Engineer: The target is a putative branched-chain-amino-acid aminotransferase from an unclassified Arthrobacter: MLDPGFAVPRGSRRQRETGIDVVLLDRGFDTEAGDRAPWLLLGAKTLSYAVNMAALRYAHKQGADDAIFTSTDGRVLEGPTSTVLLAHVETVDDGAGSARTVKRLITPQLDSGILPGTSQDALFAKAKAAGWELGYGPLVPEDLFDADAVWLISSIRLIAPVNHVDGREIGTPAMRKQLTAELNELFAGIE

The starting design is a 65-residue minibinder: EHFRYFFFPDDDDPNRLRIYLRSRDPDGDRRFRDAFLEDAGRRSRRERFRFAREVLARFAARVNR

Co-folded model of the target and the binder:
Amino acid sequence: MLDPGFAVPRGSRRQRETGIDVVLLDRGFDTEAGDRAPWLLLGAKTLSYAVNMAALRYAHKQGADDAIFTSTDGRVLEGPTSTVLLAHVETVDDGAGSARTVKRLITPQLDSGILPGTSQDALFAKAKAAGWELGYGPLVPEDLFDADAVWLISSIRLIAPVNHVDGREIGTPAMRKQLTAELNELFAGIE
Amino acid sequence: EHFRYFFFPDDDDPNRLRIYLRSRDPDGDRRFRDAFLEDAGRRSRRERFRFAREVLARFAARVNR
């Protein structure tokens, strides 16, 4: 069991409040590797600890707060200690002179060798009950840049909004702040 | 390529997946198109991707008419 005070990434509260910058790092395996070589246990996050910590250290040396892994065939996977989550927000005219907002939470497809995230499951259940549409897909880096918001989700840091990926801003600050507050309220309801 | 695709479980039938197509058209037009994959929970990842690519191809052909 990690010491909570020393195991928590420095600035965890600040990261939730002000957001983080991340870099994309090649994980070194394609999305089919887990099926071809199940003995590698690529979906077992705890077995990859040394690689994950090295990736975080590398990201910090690059001036970033964290990383998102990509596969060799160009898919977005997950962060070293986090799950990637993105949002799409659309305004739909209801035909009666008013509008409603459709909000979608989307995560990378989890059956491609990525370890399932239990924090994601709990948050998704709350978001569904609150009216969000939930989805997944074979995400690529373009999907991050096209999103209205991106987060890294973990049990320790909770919901960390992503400000930039490889130096490119994600969405707008106003939308990021609004959606992050909404997710934090949903996540607090899980406790 | 002008569209990305995502899977959403169908609210009315848990055995179906809805496919949402999001456009990154240079003129900023975003479009949503539903297509359904039946028995989605029994499909492999490869089958889901194949279906999504087929939906994308048909949609692109219609838009480019």
């Amino acid at each position: 069991m990690l010491d909570p005070g020393f195991a928590v990434p420095r600035g965890s509260r600040r990261q939730r409040e002000t957001g983080i910058d991340v870099v994309l790092l090649d994980r070194g395996f394609d999305t089919e590797a887990g099926d071809r070589a199940p003995w590698l246990l690529l979906g077992a996050k705890t077995l990859s600890y040394a690689v994950n910590m090295a990736a975080l250290r590398y990201a910090h040396k690059q001036g970033a707060d964290d990383a998102i892994f990509t596969s060799t065939d160009g898919r977005v996977l997950e962060g070293p200690t986090s799950t990637v989550l993105l949002a799409h927000v659309e305004t739909v005219d209801d035909g009666a002179g008013s509008a409603r907002t459709v909000k979608r939470l989307i995560t990378p497809q989890l059956d491609s060798g990525i370890l399932p995230g239990t924090s994601q499951d709990a948050l998704f259940a709350k978001a569904k009950a609150a009216g969000w549409e939930l989805g997944y897909g074979p995400l690529v880096p373009e999907d991050l840049f096209d999103a209205d918001a991106v987060w890294l989700i973990s049990s320790i840091r909770l919901i960390a909004p992503v400000n930039h990926v490889d130096g490119r801003e994600i969405g707008t600050p106003a939308m990021r702040k609004q959606l992050t507050a909404e997710l934090n309220e949903l996540f607090a309801g899980i406790e | 390529e002008h569209f990305r695709y995502f899977f959403f479980p169908d609210d009315d039938d848990p055995n179906r997946l809805r496919i949402y197509l999001r456009s990154r058209d240079p003129d900023g037009d975003r479009r949503f198109r539903d297509a359904f994959l039946e028995d989605a929970g029994r499909r492999s990842r490869r089958e889901r991707f194949r279906f999504a690519r087929e939906v994308l191809a048909r949609f692109a052909a219609r838009v480019n008419r």

How does it sit?

Analyst: The structures and binding changes here are all computed, with none measured. The binder's first strand pairs with a target strand through a backbone hydrogen bond from its Phe7 to target Tyr136. On either side, binder Phe6 and Phe8 rest against target Ile106. Arginines on the binder's sheet meet target Glu133, Asp143 and Asp146, while its helix lies by target Gln109 and Asp111.

Engineer: Take L17G/R22M/R24F, on the binder's second strand. Leu17 grazes target Tyr136, both arginines form salt bridges with target Asp146, and Arg22 also hydrogen-bonds to target His88. Does this push predicted affinity up or down?

Analyst: Down, by a lot. The mutant cannot be placed reliably on the target. Losing two salt bridges may be responsible, or glycine may loosen the strand.

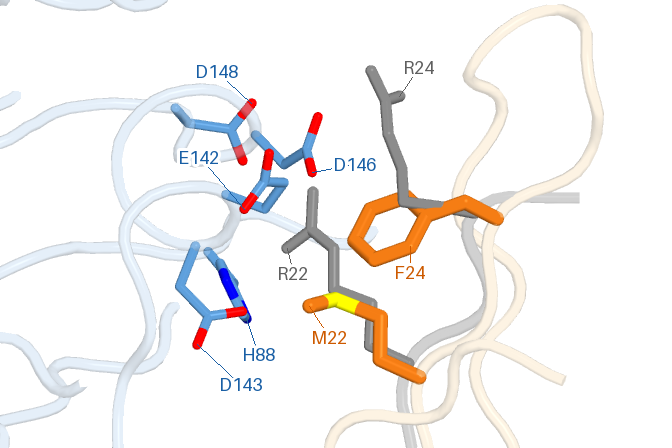
R22M/R24F near target His88 and Asp146, with old side chains gray, new ones orange and target residues blue. In every panel, a dashed line is a polar contact in that particular model; the text goes by what most predictions agree on, which may be fewer bonds.

Engineer: In R4E/F6Y/R18I, binder Arg4 starts out paired with target Asp143, Phe6 packed against target His88, Ile106 and Leu139, and Arg18 paired with target Glu133. Is the prediction affinity-enhancing, affinity-reducing or affinity-neutral?

Analyst: Strongly affinity-reducing, with no dependable binding mode. Glutamate could repel target Asp143, and tyrosine's hydroxyl may suit a greasy site poorly, but the three effects cannot be separated.

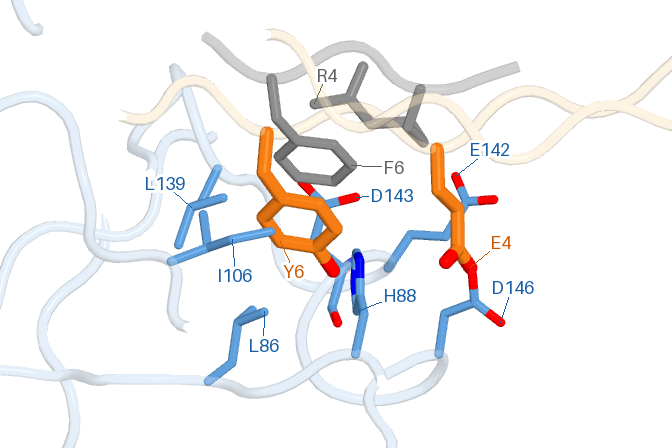
R4E/F6Y, placed in the earlier design's pose, beside target His88, Ile106 and Asp143.

Engineer: R4Q/R18I/R45Q replaces those same two arginines and helix residue Arg45, which bridges to target Glu32, touches target Gln109 and Asp111, and lies near target Arg75. Is predicted binding better, worse or the same?

Analyst: Far worse, so the start remains the working design. The pose is again uncertain, plausibly because the sheet loses its salt bridges to target Asp143 and Glu133.

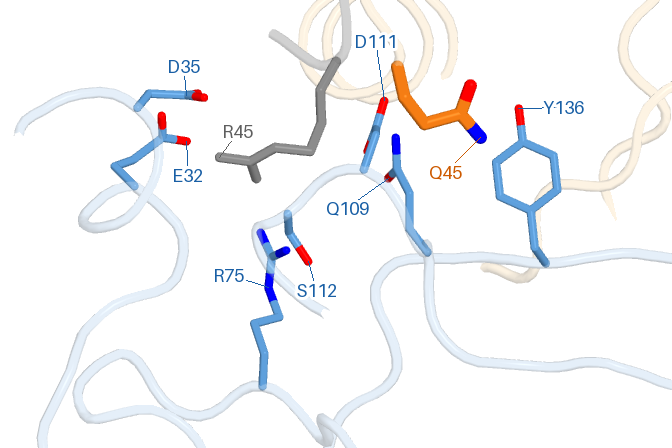
R45Q, placed in the earlier design's pose, near target Glu32, Arg75 and Gln109.

Engineer: I19V/R45Q/F49D changes binder Arg45 along with Ile19, which has no lasting target contact, and Phe49, which leans on target Gln109 and Pro138. Is it expected to improve or worsen binding?

Analyst: It improves predicted binding greatly and becomes the working design. Binder Gln45 and Arg48 now hydrogen-bond to target Tyr136, while Val19 and Asp49 make no steady contact. Less positive charge near target Arg75 may let the helix settle better, though no single substitution can take the credit.

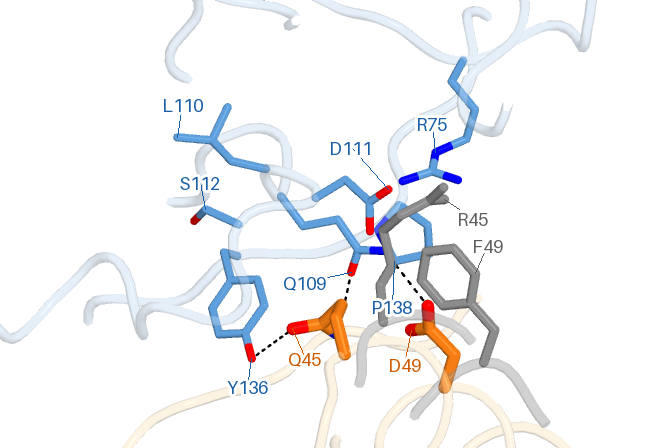
R45Q/F49D beside target Arg75, Gln109, Tyr136 and Pro138.

Engineer: F7E removes the binder ring lying against target Tyr136 at the strand pairing. Is its computed effect on affinity enhancing, neutral or detrimental?

Analyst: Severely detrimental. Glu7 keeps the backbone bond and adds a hydrogen bond to target Gln109, and binder Pro9 now touches target Tyr136. However, binder Gln45 and Arg48 lose their bonds to that tyrosine, suggesting that the phenylalanine ring helps organise this patch.

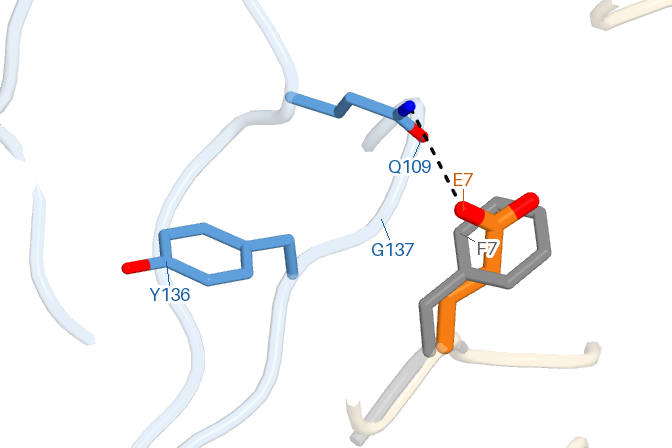
F7E beside target Gln109, Tyr136 and Gly137.

Engineer: In R18V/D29R/F51R, only binder Arg18 has a steady partner, target Glu133, though it also sits near the like-charged target Arg104. Would the mutant be expected to bind better or worse than the working design?

Analyst: Much worse. None of the new side chains engages the target. Binder Tyr20 gains contact with target His88, but Arg48 loses its bond to target Tyr136, and Arg22 loses the working design's bridge to target Glu90. The Arg18 salt bridge may outweigh the nearby repulsion, although the other substitutions could also disturb the fold.

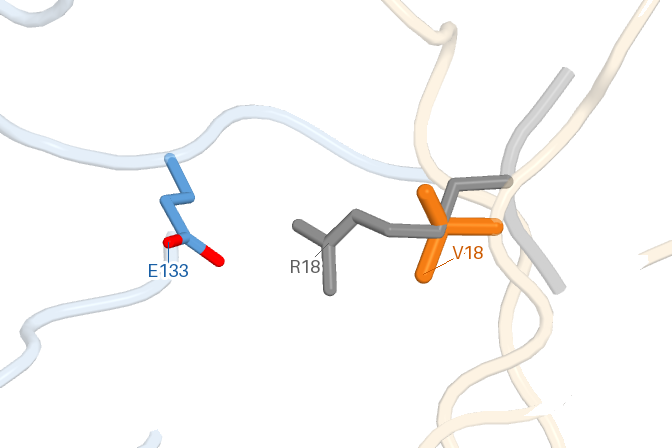
R18V opposite target Glu133.

Engineer: R48K alters the binder arginine that hydrogen-bonds to target Tyr136. Does modelled affinity move up or down?

Analyst: Neither, it seems, and the working design keeps Arg48. Lysine only brushes the tyrosine, and binder Arg22 loses its bridge to target Glu90, so neither interaction looks essential.

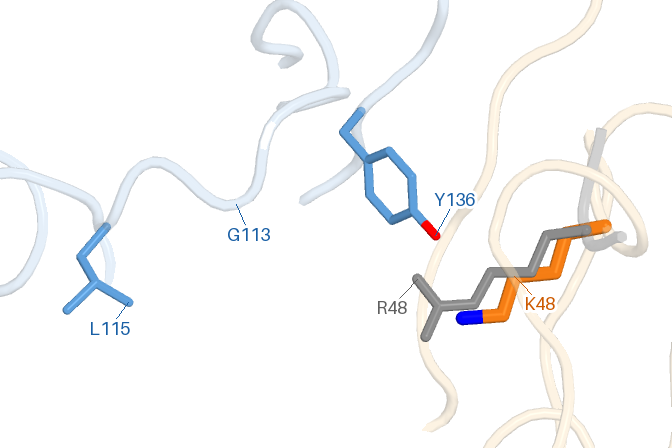
R48K near target Gly113, Leu115 and Tyr136.

Engineer: Consider F7Y/R22H/D49F. Binder Phe7 lies on target Tyr136, Arg22 engages target His88 and Glu90, and Asp49 has no regular partner. How would you categorise the prediction?

Analyst: Heavily affinity-reducing. Tyr7 preserves the old contacts and Phe49 reaches target Pro138, but His22 merely rests on target His88, without the hydrogen bond or salt bridge. Binder Gln45 also loses its bond to target Tyr136. Together, these polar losses may outweigh the added packing.

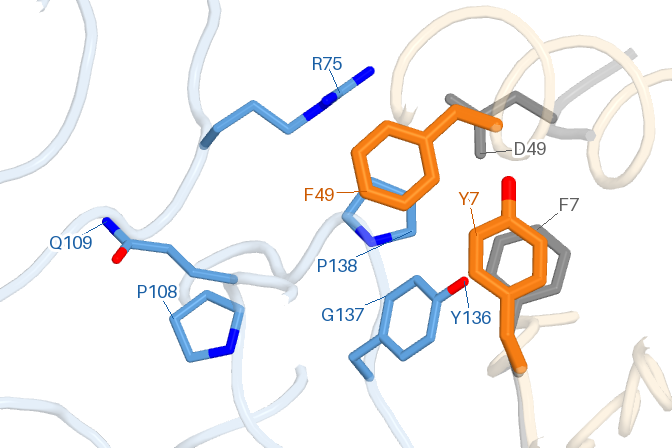
F7Y/D49F around target Gln109, Tyr136 and Pro138.

Engineer: F7D puts aspartate where the binder's ring meets target Tyr136. Is it predicted to be better, worse or the same as the working design?

Analyst: Far worse, and no convincing pose emerges. As with glutamate, an acid probably cannot replace the aromatic packing, and aspartate is also a poor strand former.

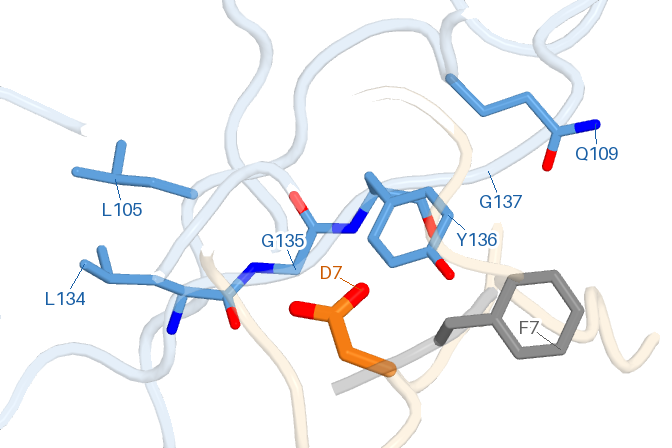
F7D, placed in the earlier design's pose, beside target Gly135, Tyr136 and Gly137.

Engineer: R4Q/R22K/R46H changes three binder arginines. Arg4 holds target Asp143 and the Pro138 backbone, Arg22 holds target His88 and Glu90, and Arg46 pairs with target Glu32 and Asp35. Does modelled binding improve or worsen?

Analyst: It worsens sharply, leaving the binder's position unresolved. Lysine keeps the charge, but glutamine and largely neutral histidine do not, so several salt bridges probably disappear together.

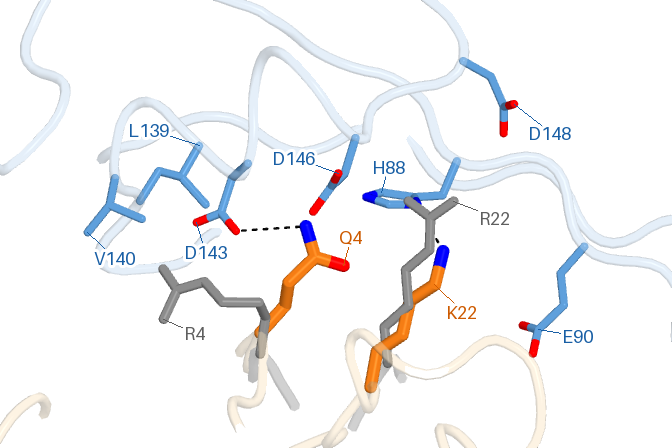
R4Q/R22K near target His88, Glu90 and Asp143.

Engineer: F8N replaces the binder ring that covers target Arg104, Ile106 and Glu133 through Gly135. How would you classify its expected effect on affinity?

Analyst: Highly detrimental, with no trustworthy pose. Small, polar asparagine presumably cannot cover that broad patch as a flat hydrophobic ring does.

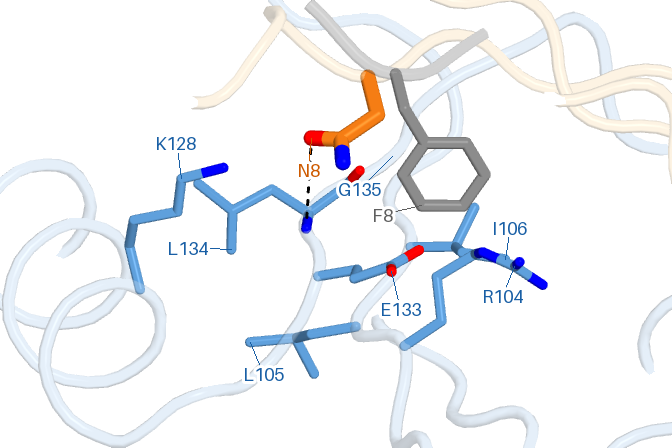
F8N against target Arg104, Ile106 and Gly135.

Engineer: H2F sits early in the binder's first strand, where His2 makes no consistent target contact. Would predicted binding be better or worse?

Analyst: Better, and the working design takes it on. Phe2 lies against target Glu142 and Asp146, and binder Arg22 regains its salt bridge to the latter. The ring likely extends the interface by covering the carbon portions of those acidic side chains.

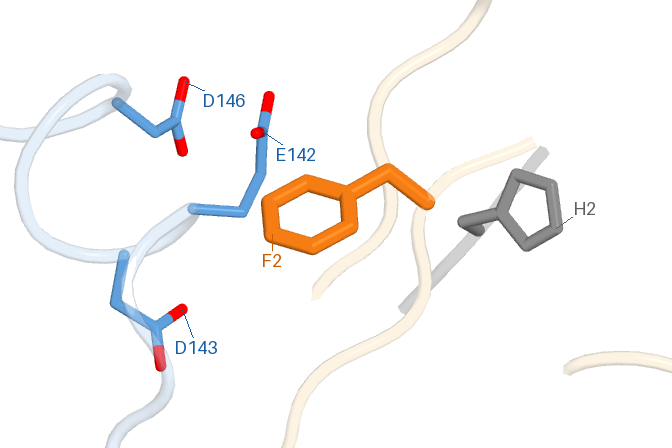
H2F beside target Glu142, Asp143 and Asp146.

Engineer: Now D11G/R46Q/D49N. In the working design, binder Asp11 pairs with target Lys128, Arg46 pairs with target Asp35, and Asp49 hydrogen-bonds to target Gln109. Does computed affinity go up or down?

Analyst: Down, steeply. Gly11 and Asn49 only skim the target, Gln46 has no stable contact, and binder Arg22 loses its bridge to target Glu90. Shedding several polar links at once is the likely cause.

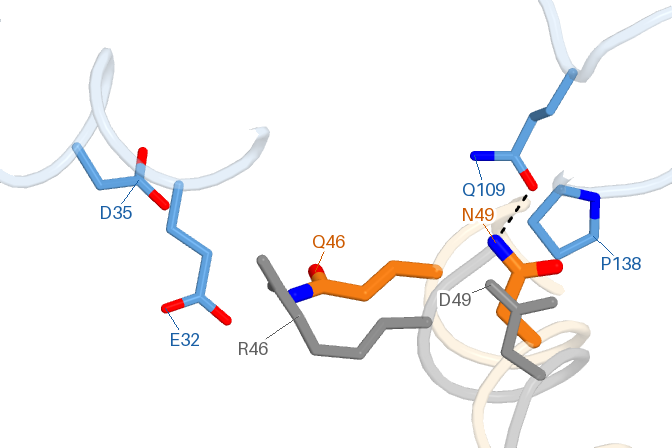
R46Q/D49N near target Glu32, Asp35 and Gln109.

Engineer: F7Y/D11R/Q45E changes binder Phe7 on target Tyr136, Asp11 at target Lys128, and Gln45, which now hydrogen-bonds to target Gln109 and Tyr136. Which affinity category is predicted?

Analyst: Affinity-reducing, by a wide margin. Tyr7 keeps its contacts and adds target Gly137, but Arg11 finds no partner, Glu45 loses both hydrogen bonds, and binder Asp49 loses its bond to target Gln109. Arginine may be repelled by the lysine, and glutamate lacks glutamine's hydrogen-bond donor.

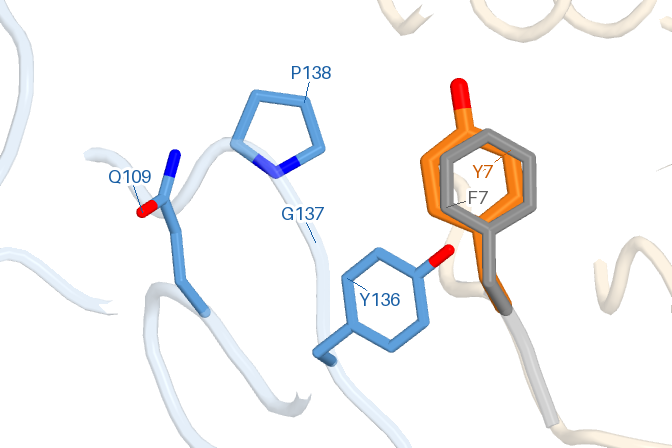
F7Y beside target Tyr136, Gly137 and Pro138.

Engineer: In Y20L/D29R/F32T, binder Tyr20 touches and hydrogen-bonds to target Arg104, Asp29 has no steady contact, and Phe32 rests on target Glu90. Is predicted binding better, worse or the same?

Analyst: Better, so all three are carried forward. Leu20 still lies against target Arg104, without the hydrogen bond, Thr32 scarcely reaches target Glu90, and Arg29 gains no partner. The contacts do not explain the improvement.

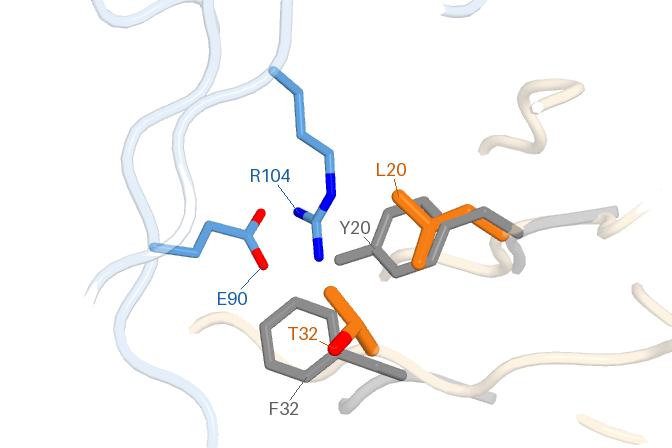
Y20L/F32T near target Glu90 and Arg104.

Engineer: Which design comes out best overall?

Analyst: The one carrying H2F/I19V/Y20L/D29R/F32T/R45Q/F49D. Its interface is modelled with confidence, and it is predicted to bind far better than the start: EFFRYFFFPDDDDPNRLRVLLRSRDPDGRRRTRDAFLEDAGRRSQRERDRFAREVLARFAARVNR

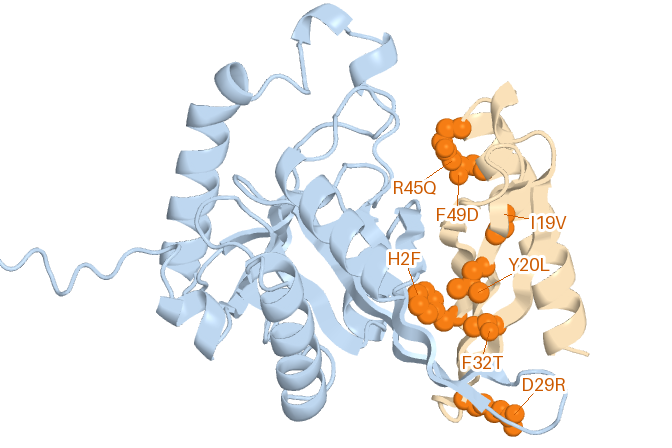
The final complex, with the target pale blue, the binder pale orange and side chains that differ from the start as orange spheres.

Engineer: What does this target want from a binder?

Analyst: The predictions favor an aromatic strand paired with the target at Tyr136. Single substitutions support phenylalanine at binder positions 7 and 8, and at position 2 against target Glu142 and Asp146. Binder Phe6 is also well packed, though never changed alone.

Around that strand, they favor complementary charges: binder Arg4, Arg18, Arg22 and Arg24 facing target Asp143, Glu133, Glu90 and Asp146, and binder Asp11 facing target Lys128. On the helix, they favor polar Gln45 and Asp49 near target Gln109 and Tyr136. These preferences come from grouped substitutions, so each is less certain. Binder position 48 accepts lysine, and position 20 accepts leucine alongside its companion substitutions.

The predictions argue against an acid at binder position 7, a small polar residue at position 8, and stripping or reversing several of the charges that flank the strand.